# Mutations in an antibody Fv against a Bremerella carboxypeptidase-like regulatory domain-containing protein

Target, from unclassified Bremerella (possibly one domain of the protein): MIRFTLLLTFALCVGCSNSMPSNVADVSGMVTVDGKPAPGAMVSFSPTGEGRTSFGLTDDTGHYRLVYTNEVPGALIGDHDVSINNTPPPGKPKPSVLVPAKFTQTGKLSAKVVPGEVNEINFALKSK

Starting Fv, numbered sequentially along each chain: VH: QVQLVQSGAEVKKPGASVKVSCKASGYNSTDYNMHWVRQAPGQGLEWMGEITGAYSLKNYNEKFKSRVTMTRDTSTSTVYMELSSLRSEDTAVYYCARQNDNSALDLWGQGTTVTVSS VL: DIQMTQSPSSLSASVGDRVTITCRASQGIYKKLAWYQQKPGKAPKLLIYSASSLETGVPSRFSGSGSGTDFTFTISSLQPEDIATYYCQQVRQPPHTFGQGTKLEIK

Structure prediction before any mutation:
């Protein structure tokens, strides 16, 4: 009789290597302009303190999820400058709902990322 | 060894395009943003733009936005910068540089000299 | 766009002197400022990030201070190998603009 306990132990240890860093929390949300979803927008969360900027790209429903590194979702815990940019993706048509240019600059939008649960942070923007 | 190696010098005529490559080695290139910075002879450093590690999103300096394209080939760990409709004032050394976790440029390529002359 | 005004544009000093270079941002950038050294014919080299944090392998005679809009770079005792042009860069937001540079020469 062969015991499989060693294989289970290896599988559990390997799975642990993908956990989120303790100073990073998951962030998602919606971007709308005058109540309409804004697809194809780059959402940037730049810490006001030290650390890496996180980015998210809104989908066709205006939903984004931030990425801290290629394999780690989220953003650093703390206060962030937020900017939202209409970055044209290669080979895709220009979106019909565009984020107003004033939100591409820092100082217009901010957010606070808190530890623990997934942060839902929405941006309901006005064109005027 | 952690390094950025750029393609060789280019001589171009006005109106042509140039595509400069920047190959990263010794680290996971998709974890970091790559920036392009140019320096005309006897002049200071000029930020041209960046391409993000995640999603390959681009931020271009407005001065170059209509003429510059930055791309990433993740399979070769290489970033490209293409500048079109070249003018004599585009004569410069073009650097790629990696952004670290504190948004500073901690690793630089050796530079690529682009000469635009009739 | 955030403009970076660097002062002075050139400077001559003797070995052993304390050298000070300033950089002013047109709007607040917290501590999101980097300092670079560039020797002739070479790529720039990062010295200081986050306004005051010394990059690994950089001699302790180099230092930086400031936050908001006003920043200072200091060489406590100038060495002959410090002949270079020095640049500040704001890294709060794109475009990540550089100061115009300070050319440092030894008398």
């Amino acid at each position: 009789m062969i015991r499989f306990t060693l294989l289970l132990t290896f599988a559990l240890c390997v799975g642990c290597s993908n956990s989120m860093p303790s100073n990073v929390a998951d962030v998602s949300g919606m971007v709308t302009v005058d109540g309409k979803p804004a697809p194809g927008a780059m959402v940037s969360f730049s810490p006001t303190g030290e650390g890496r900027t996180s980015f998210g790209l809104t989908d066709d429903t205006g939903h984004y999820r931030l990425v801290y590194t290629n394999e780690v979702p989220g953003a650093l815990i703390g206060d962030h400058d937020v900017s939202i940019n209409n970055t044209p993706p290669p080979g895709k048509p220009k979106p019909s709902v565009l984020v107003p240019a004033k939100f591409t600059q820092t100082g217009k939008l901010s957010a606070k990322v808190v530890p623990g649960e997934v942060n839902e942070i929405n941006f309901a923007l006005k064109s005027k | 060894q952690v390094q950025l190696v750029q393609s060789g010098a280019e001589v171009k005529k006005p109106g042509a395009s140039v595509k400069v490559s920047c190959k990263a080695s010794g680290y996971n290139s998709t974890d970091y943003n790559m920036h392009w910075v140019r320096q005309a002879p006897g002049q200071g450093l000029e930020w041209m733009g960046e391409i993000t590690g995640a999603y390959s999103l681009k931020n271009y300096n407005e001065k170059f936005k209509s003429r510059v394209t930055m791309t990433r080939d993740t399979s070769t760990s290489t970033v490209y910068m293409e500048l079109s409709s070249l003018r004599s004032e585009d004569t410069a050394v073009y650097y790629c540089a990696r952004q670290n976790d504190n948004s500073a440029l901690d690793l630089w390529g050796q530079g690529t000299t682009v000469t635009v002359s009739s | 766009d955030i403009q970076m005004t660097q002062s002075p544009s050139s400077l001559s000093a003797s070995v052993g002197d304390r050298v000070t270079i300033t950089c002013r941002a047109s709007q607040g950038i917290y501590k999101k400022l980097a300092w670079y050294q560039q020797k002739p014919g070479k790529a720039p080299k990062l010295l200081i990030y986050s306004a005051s944090s010394l990059e690994t392998g950089v001699p302790s005679r180099f230092s930086g201070s400031g936050s908001g809009t006003d920043f200072t770079f200091t060489i406590s005792s100038l060495q002959p190998e410090d002949i270079a042009t020095y640049y500040c860069q704001q890294v709060r937001q794109p475009p990540h603009t550089f100061g115009q540079g300070t050319k440092l020469e030894i008398k």

All structures and effects on binding are computational predictions, not measurements.

## 1. Heavy Asp31Lys, Ala54Ser and Asn59Val; light Gln93Arg

In the starting design, the first baseline, heavy Asp31 hydrogen-bonds through its backbone to target Arg52, while heavy Ala54 and Asn59 only graze the target. Light Gln93 bonds to target Gln105 and Thr106.

The four mutations together give a predicted loss. Heavy Lys31 adds a salt bridge to target Glu71, but heavy Val59 loses contact, and light Arg93 keeps only the packing and backbone bond with target Thr106. The lost polar contacts may outweigh the new bridge.

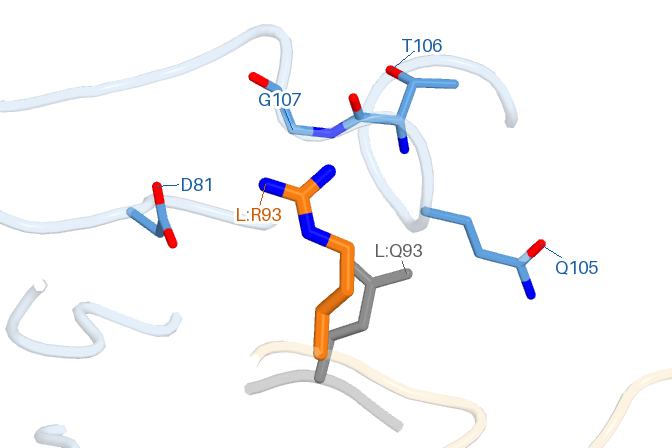
Light Gln93Arg near target Asp81, Gln105 and Thr106, with the old side chain gray, the new one orange and target residues blue. Here and below, any dashes link polar atoms that lie close in one sampled model; the text goes by what most predictions agree on, which may be fewer bonds.

## 2. Heavy Asp31Tyr and Asp101Glu; light Ser53Ala and Arg92Pro

Heavy Asp31 and Asp101 both bond to target Arg52, the latter also through a salt bridge. Light Arg92 pairs with target Asp81, and light Ser53 brushes target Glu50.

This variant scores far below the baseline and cannot be placed reliably on the target. Disturbing both salt bridges, while introducing a rigid proline into CDR-L3, is a plausible cause.

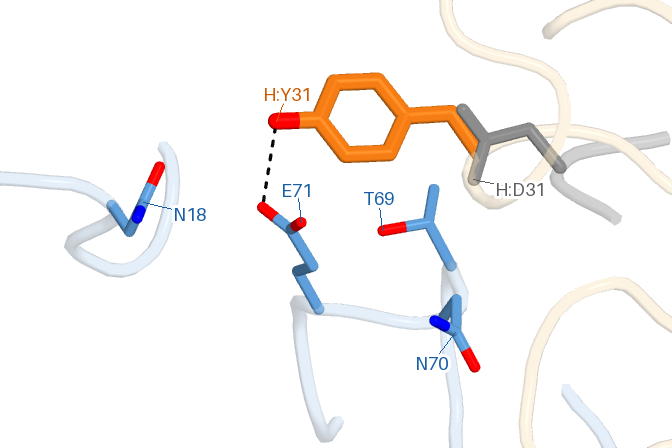
Heavy Asp31Tyr near target Thr69, Asn70 and Glu71.

## 3. Heavy Ser103His

Heavy Ser103, in CDR-H3, lies just within reach of target Gly51 and Thr53. With histidine, predicted binding is essentially unchanged, and the baseline stands. The ring bonds to the backbone of target Gly51 and packs on Gly51 and Arg52, contacts that bring no clear benefit.

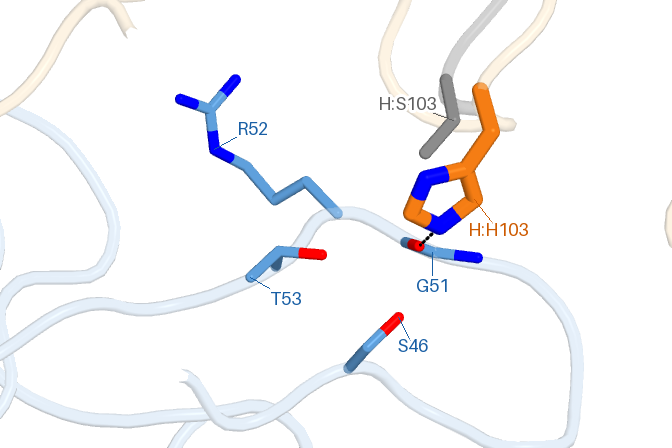
Heavy Ser103His beside target Gly51, Arg52 and Thr53.

## 4. Heavy Leu57Trp

Heavy Leu57, in CDR-H2, rests against target Met42 and Leu57. Tryptophan brings a predicted gain and enters the baseline.

The indole keeps target Met42, extends to Asn85 and Thr87, and hydrogen-bonds to Thr87. A large ring with a polar NH probably suits this partly hydrophobic, partly polar surface. The gain comes even though heavy Asn102 loses its bond to target Gly51.

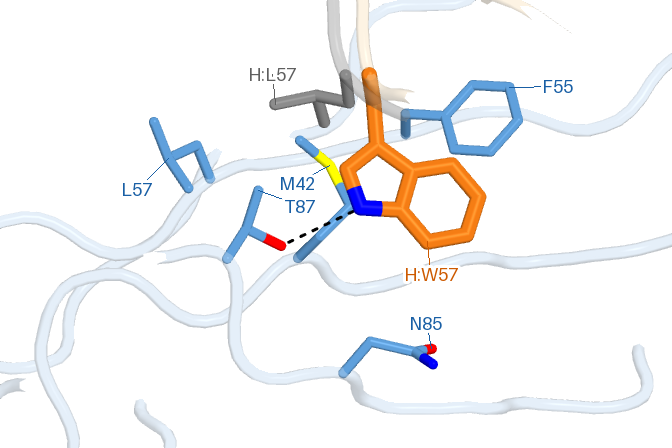
Heavy Leu57Trp among target Met42, Leu57, Asn85 and Thr87.

## 5. Heavy Lys58Pro

Heavy Lys58 has no persistent target contact in the current baseline. The proline variant scores above it and is carried forward.

Heavy Pro58 packs on target Pro89. Its neighbor Trp57 trades target Asn85 for Leu57 and Asn86, and heavy Asn102 regains its bond to target Gly51. Proline may both supply a nonpolar contact and steady the loop that presents the tryptophan.

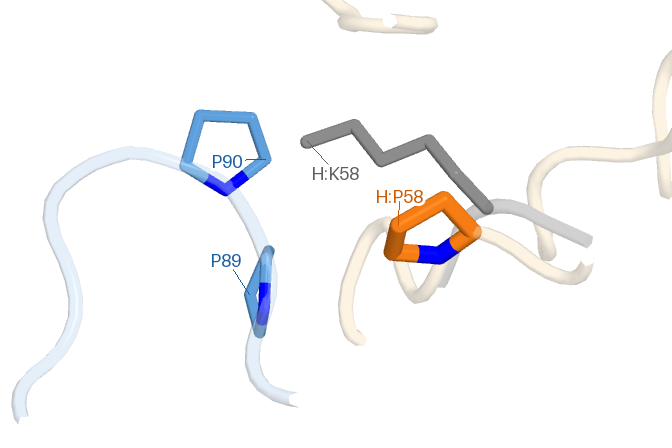
Heavy Lys58Pro near target Pro89 and Pro90.

## 6. Light Gln93Met

Light Gln93, in CDR-L3, packs on target Thr106 and hydrogen-bonds to it. Methionine scores level with the baseline and is not adopted. It preserves the packing without the bond, which suggests that this bond contributes little.

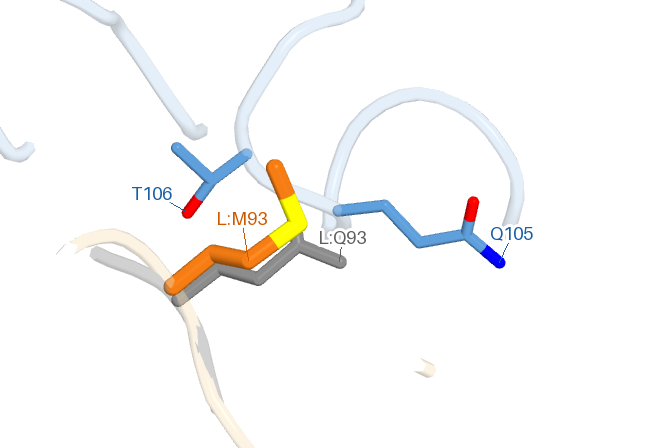
Light Gln93Met beside target Gln105 and Thr106.

## 7. Heavy Ser103His

In the present baseline, heavy Ser103 only skims target Thr53. The mutation again makes no appreciable predicted difference and is set aside. Histidine bonds to the target Gly51 backbone and packs on Arg52 and Thr53, while light Ser53 loses its bond to target Glu50, possibly offsetting the additions.

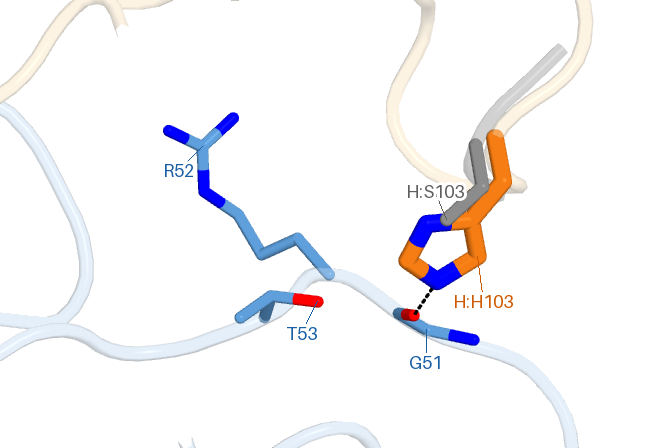
Heavy Ser103His with target Gly51, Arg52 and Thr53.

## 8. Heavy Pro58Leu and Asp101Ser; light Tyr30His and Arg92Ser

Heavy Pro58 contacts target Pro89, and light Tyr30 contacts target Thr48 and Asp81. Heavy Asp101 and light Arg92 form the salt bridges to target Arg52 and Asp81, respectively.

The result is a predicted loss. Heavy Ser101 retains the backbone bond and packing, and light His30 still bonds to target Asp81, but both salt bridges disappear and heavy Leu58 finds no stable partner. Any of these losses could be responsible.

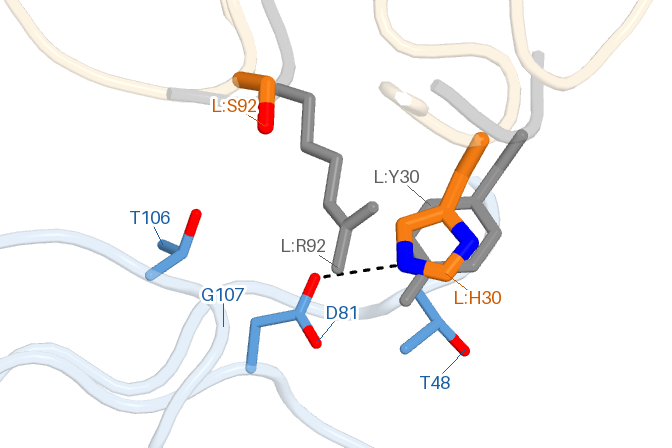
Light Tyr30His and Arg92Ser near target Thr48, Asp81 and Thr106.

## 9. Light Ser53Tyr

Light Ser53, in CDR-L2, hydrogen-bonds to target Glu50. Tyrosine yields neither a predicted gain nor a loss, so serine stays. The phenol preserves the bond and adds packing on the same glutamate, apparently to little effect.

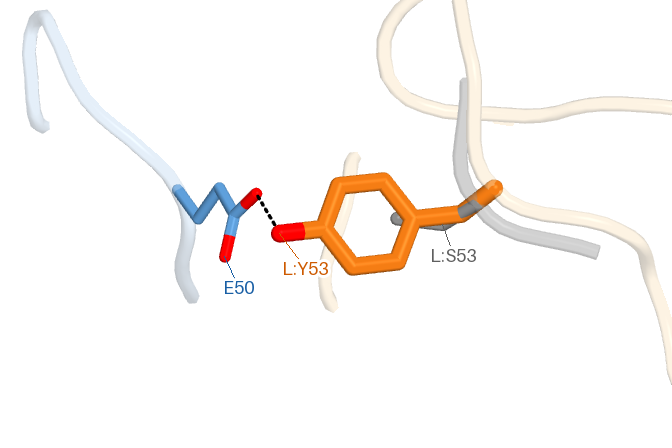
Light Ser53Tyr beside target Glu50.

## 10. Heavy Asn28Thr, Ser56Gly and Pro58Val; light Ser53Lys

Heavy Asn28 grazes target Asn70, heavy Ser56 has no lasting contact, and heavy Pro58 lies against target Pro89. Light Ser53 bonds to target Glu50.

The combination scores below the baseline. Light Lys53 forms a salt bridge with target Glu50, but heavy Val58 makes no consistent contact, and heavy Tyr55 comes away from target Met42, Gly56 and Leu57. Adding glycine while removing proline may loosen CDR-H2.

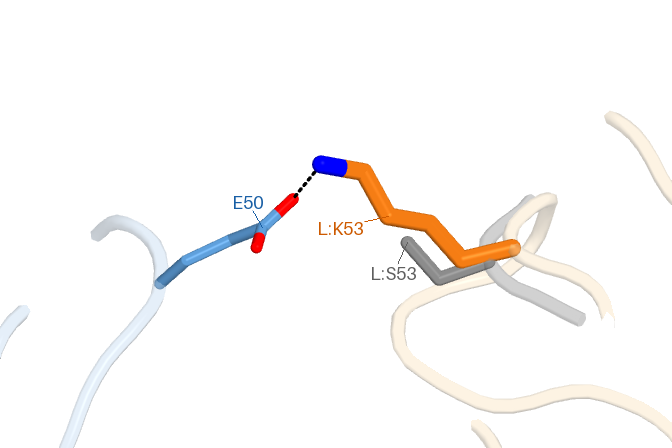
Light Ser53Lys beside target Glu50.

## 11. Heavy Asp31Tyr and Ser103His; light Gln93Met and Pro94His

Heavy Asp31, in CDR-H1, bonds to target Arg52 and the Asn70 backbone, and heavy Ser103 brushes target Thr53. Light Gln93 engages target Thr106, while light Pro94 scarcely reaches target Gln105.

A predicted gain follows, and all four mutations join the baseline. Heavy Tyr31 keeps its backbone bond and packs on target Arg52 and Thr69. Heavy His103 bonds to the target Gly51 backbone, light Met93 packs on target Thr106, and light His94 has no regular contact.

Since Ser103His and Gln93Met are each neutral alone, the tyrosine's new packing is a candidate explanation. An indirect effect of light His94, or of the combination, remains possible.

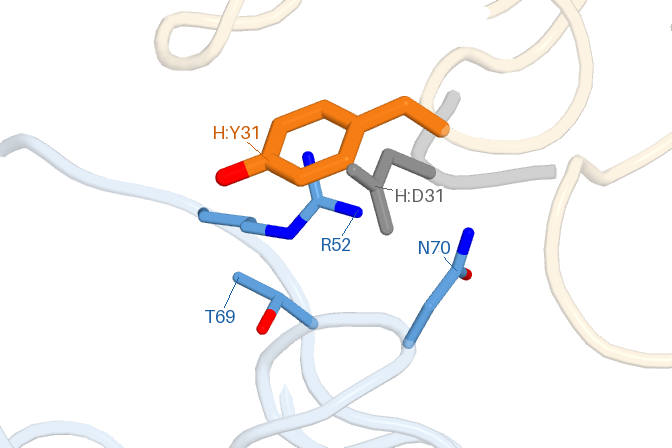
Heavy Asp31Tyr near target Arg52, Thr69 and Asn70.

## 12. Light Lys32Tyr

Light Lys32, in CDR-L1, bonds to the backbones of target Pro47 and Gly49 and packs on Thr48. Replacing it produces a predicted loss.

Tyrosine packs on target Ser46, Pro47 and Thr48 but keeps only the Pro47 bond, and heavy Trp57 loses target Asn85, Asn86 and Thr87. Lysine's flexible amine can donate to two carbonyls at once, whereas the bulky ring cannot and may shift the whole Fv.

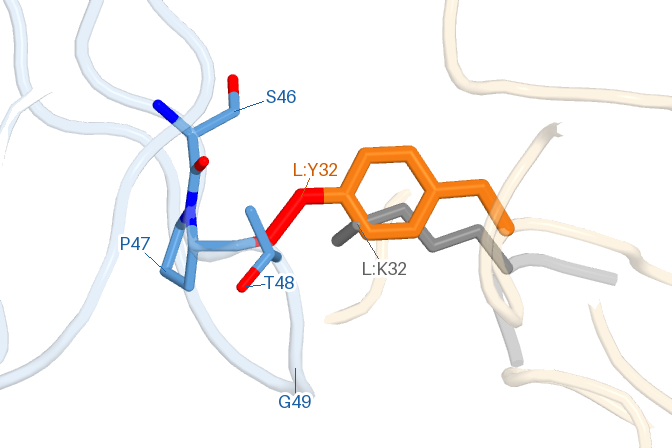
Light Lys32Tyr against target Ser46, Pro47, Thr48 and Gly49.

## 13. Heavy Tyr31Phe

Heavy Tyr31 packs on target Arg52 and Thr69, with a backbone bond to Arg52. Phenylalanine scores on a par with the baseline, which is retained. The backbone bond persists and the ring now packs on target Thr69 and Glu71, so the hydroxyl appears dispensable.

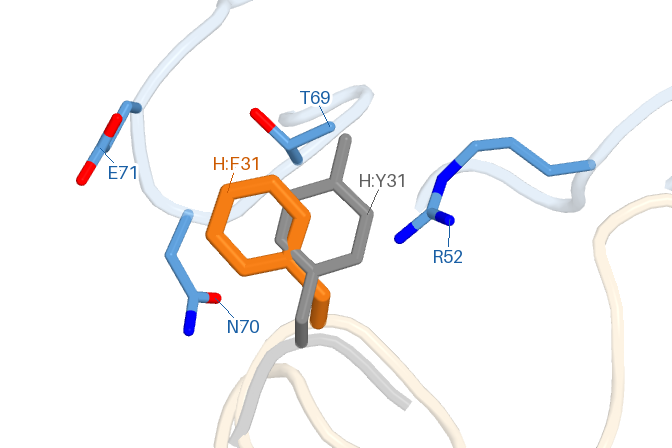
Heavy Tyr31Phe near target Arg52, Thr69 and Glu71.

## 14. Heavy Trp57Asn

Heavy Trp57 spans target Met42, Asn85, Asn86, Thr87 and Pro89. Asparagine causes a large predicted loss, and no dependable binding pose emerges. A small polar side chain presumably cannot cover this patch, which leucine covers in part and tryptophan more fully.

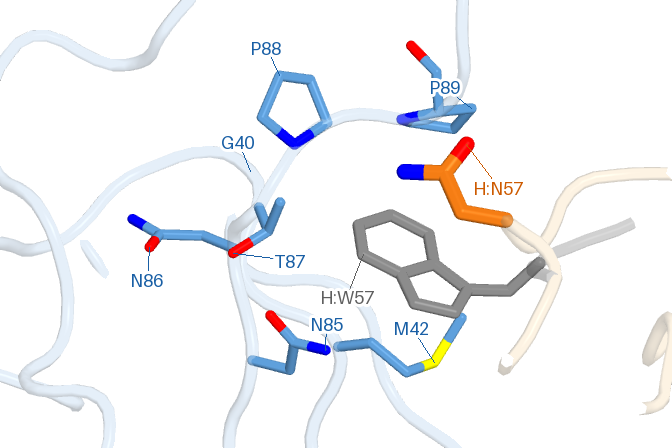
Heavy Trp57Asn, overlaid on the baseline's pose, near target Met42, Asn85, Asn86, Thr87 and Pro89.

## 15. Light Ser53Tyr

Light Ser53 now makes only marginal contact with target Glu50. The tyrosine variant ties with the baseline and is not kept. It packs on and bonds to the glutamate, but light Ser50 loses that residue and heavy Pro58 loses target Pro89, so the changes may cancel.

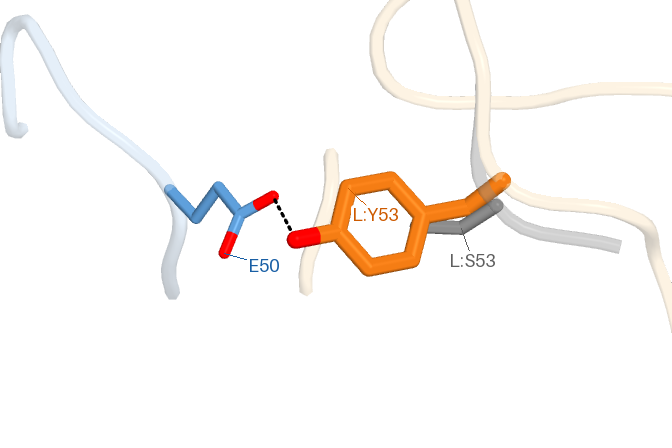
Light Ser53Tyr with target Glu50.

## 16. Heavy Tyr55Leu and Pro58Ala; light Tyr30Arg and Lys32Ile

Heavy Tyr55 covers target Met42, Phe55, Gly56 and Leu57, and heavy Pro58 meets target Pro89. Light Tyr30 bonds to target Asp81, and light Lys32 to the target Pro47 and Gly49 backbones.

Together, these mutations score below the baseline. Heavy Leu55 preserves much of the packing, and light Arg30 gains a salt bridge to target Asp81. However, heavy Ala58 loses target Pro89 and light Ile32 disengages. The single mutations in variants 5 and 12 point to these last two positions as likely contributors.

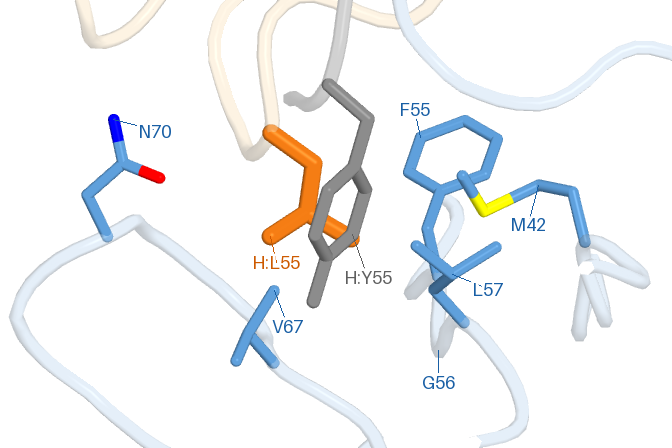
Heavy Tyr55Leu among target Met42, Phe55, Gly56, Leu57 and Val67.

## 17. Heavy Tyr31Gln; light Tyr30Leu, Ser50Ala and Met93Thr

Heavy Tyr31 lies on target Arg52 and Thr69. Light Tyr30 touches target Thr48 and Asp81, light Ser50 touches target Glu50, and light Met93 touches target Thr106.

Predicted binding holds steady, and the baseline is unchanged. Heavy Gln31 hydrogen-bonds to target Arg52, Asn70 and Glu71, light Thr93 bonds to target Thr106, and light Ala50 keeps its packing. These may balance the target Asp81 bond given up by light Leu30 and the target Pro89 contacts lost by heavy Trp57 and Pro58.

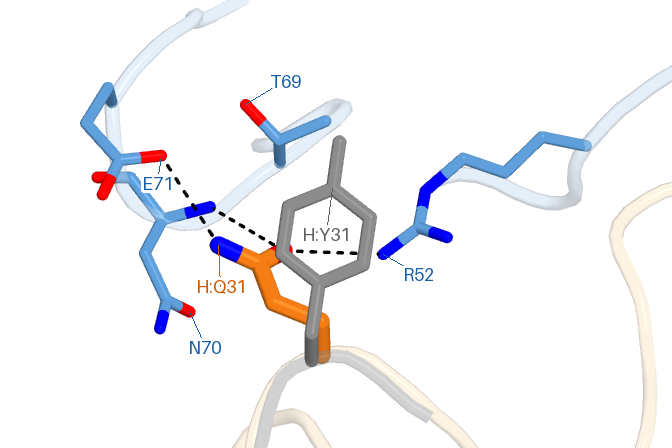
Heavy Tyr31Gln near target Arg52, Asn70 and Glu71.

## The best design and what the predictions favor

Variant 11 is the best design and scores far above the start. It carries heavy Asp31Tyr, Leu57Trp, Lys58Pro and Ser103His, with light Gln93Met and Pro94His.

Its sequence: VH: QVQLVQSGAEVKKPGASVKVSCKASGYNSTYYNMHWVRQAPGQGLEWMGEITGAYSWPNYNEKFKSRVTMTRDTSTSTVYMELSSLRSEDTAVYYCARQNDNHALDLWGQGTTVTVSS VL: DIQMTQSPSSLSASVGDRVTITCRASQGIYKKLAWYQQKPGKAPKLLIYSASSLETGVPSRFSGSGSGTDFTFTISSLQPEDIATYYCQQVRMHPHTFGQGTKLEIK

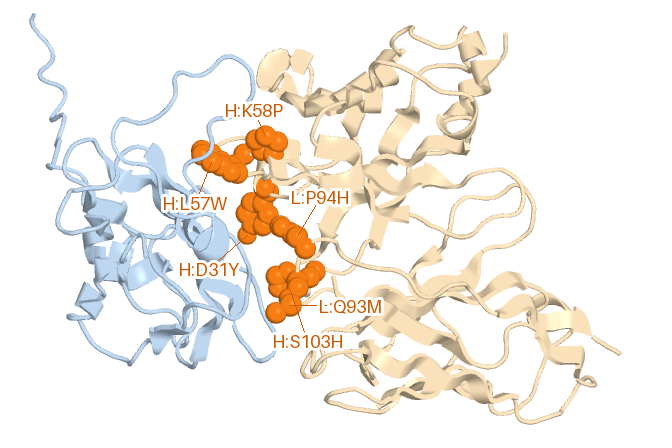
The final complex, with the target pale blue, the Fv pale orange and side chains that differ from the start as orange spheres.

The predictions most clearly favor a large aromatic at heavy 57, covering target Met42 and the stretch from Asn85 to Pro89, followed by proline at heavy 58. Heavy Tyr55 extends this packing across target Phe55, Gly56 and Leu57. At light 32, they favor lysine, whose amine reaches two backbone carbonyls of the target's Pro47 to Gly49 loop.

The salt bridges from heavy Asp101 to target Arg52 and from light Arg92 to target Asp81 appear worth preserving, although they are only ever altered together and alongside other mutations. Heavy 31 keeps its backbone bond to target Arg52 with varied side chains, and tyrosine and phenylalanine serve equally. Heavy 103 accepts serine or histidine, light 53 serine or tyrosine, and light 93 glutamine or methionine.

The predictions argue against a small polar residue at heavy 57, a bulky ring at light 32, and combinations that remove heavy Pro58. New salt bridges to target Glu50, Glu71 or Asp81 do not rescue variants that give up established contacts.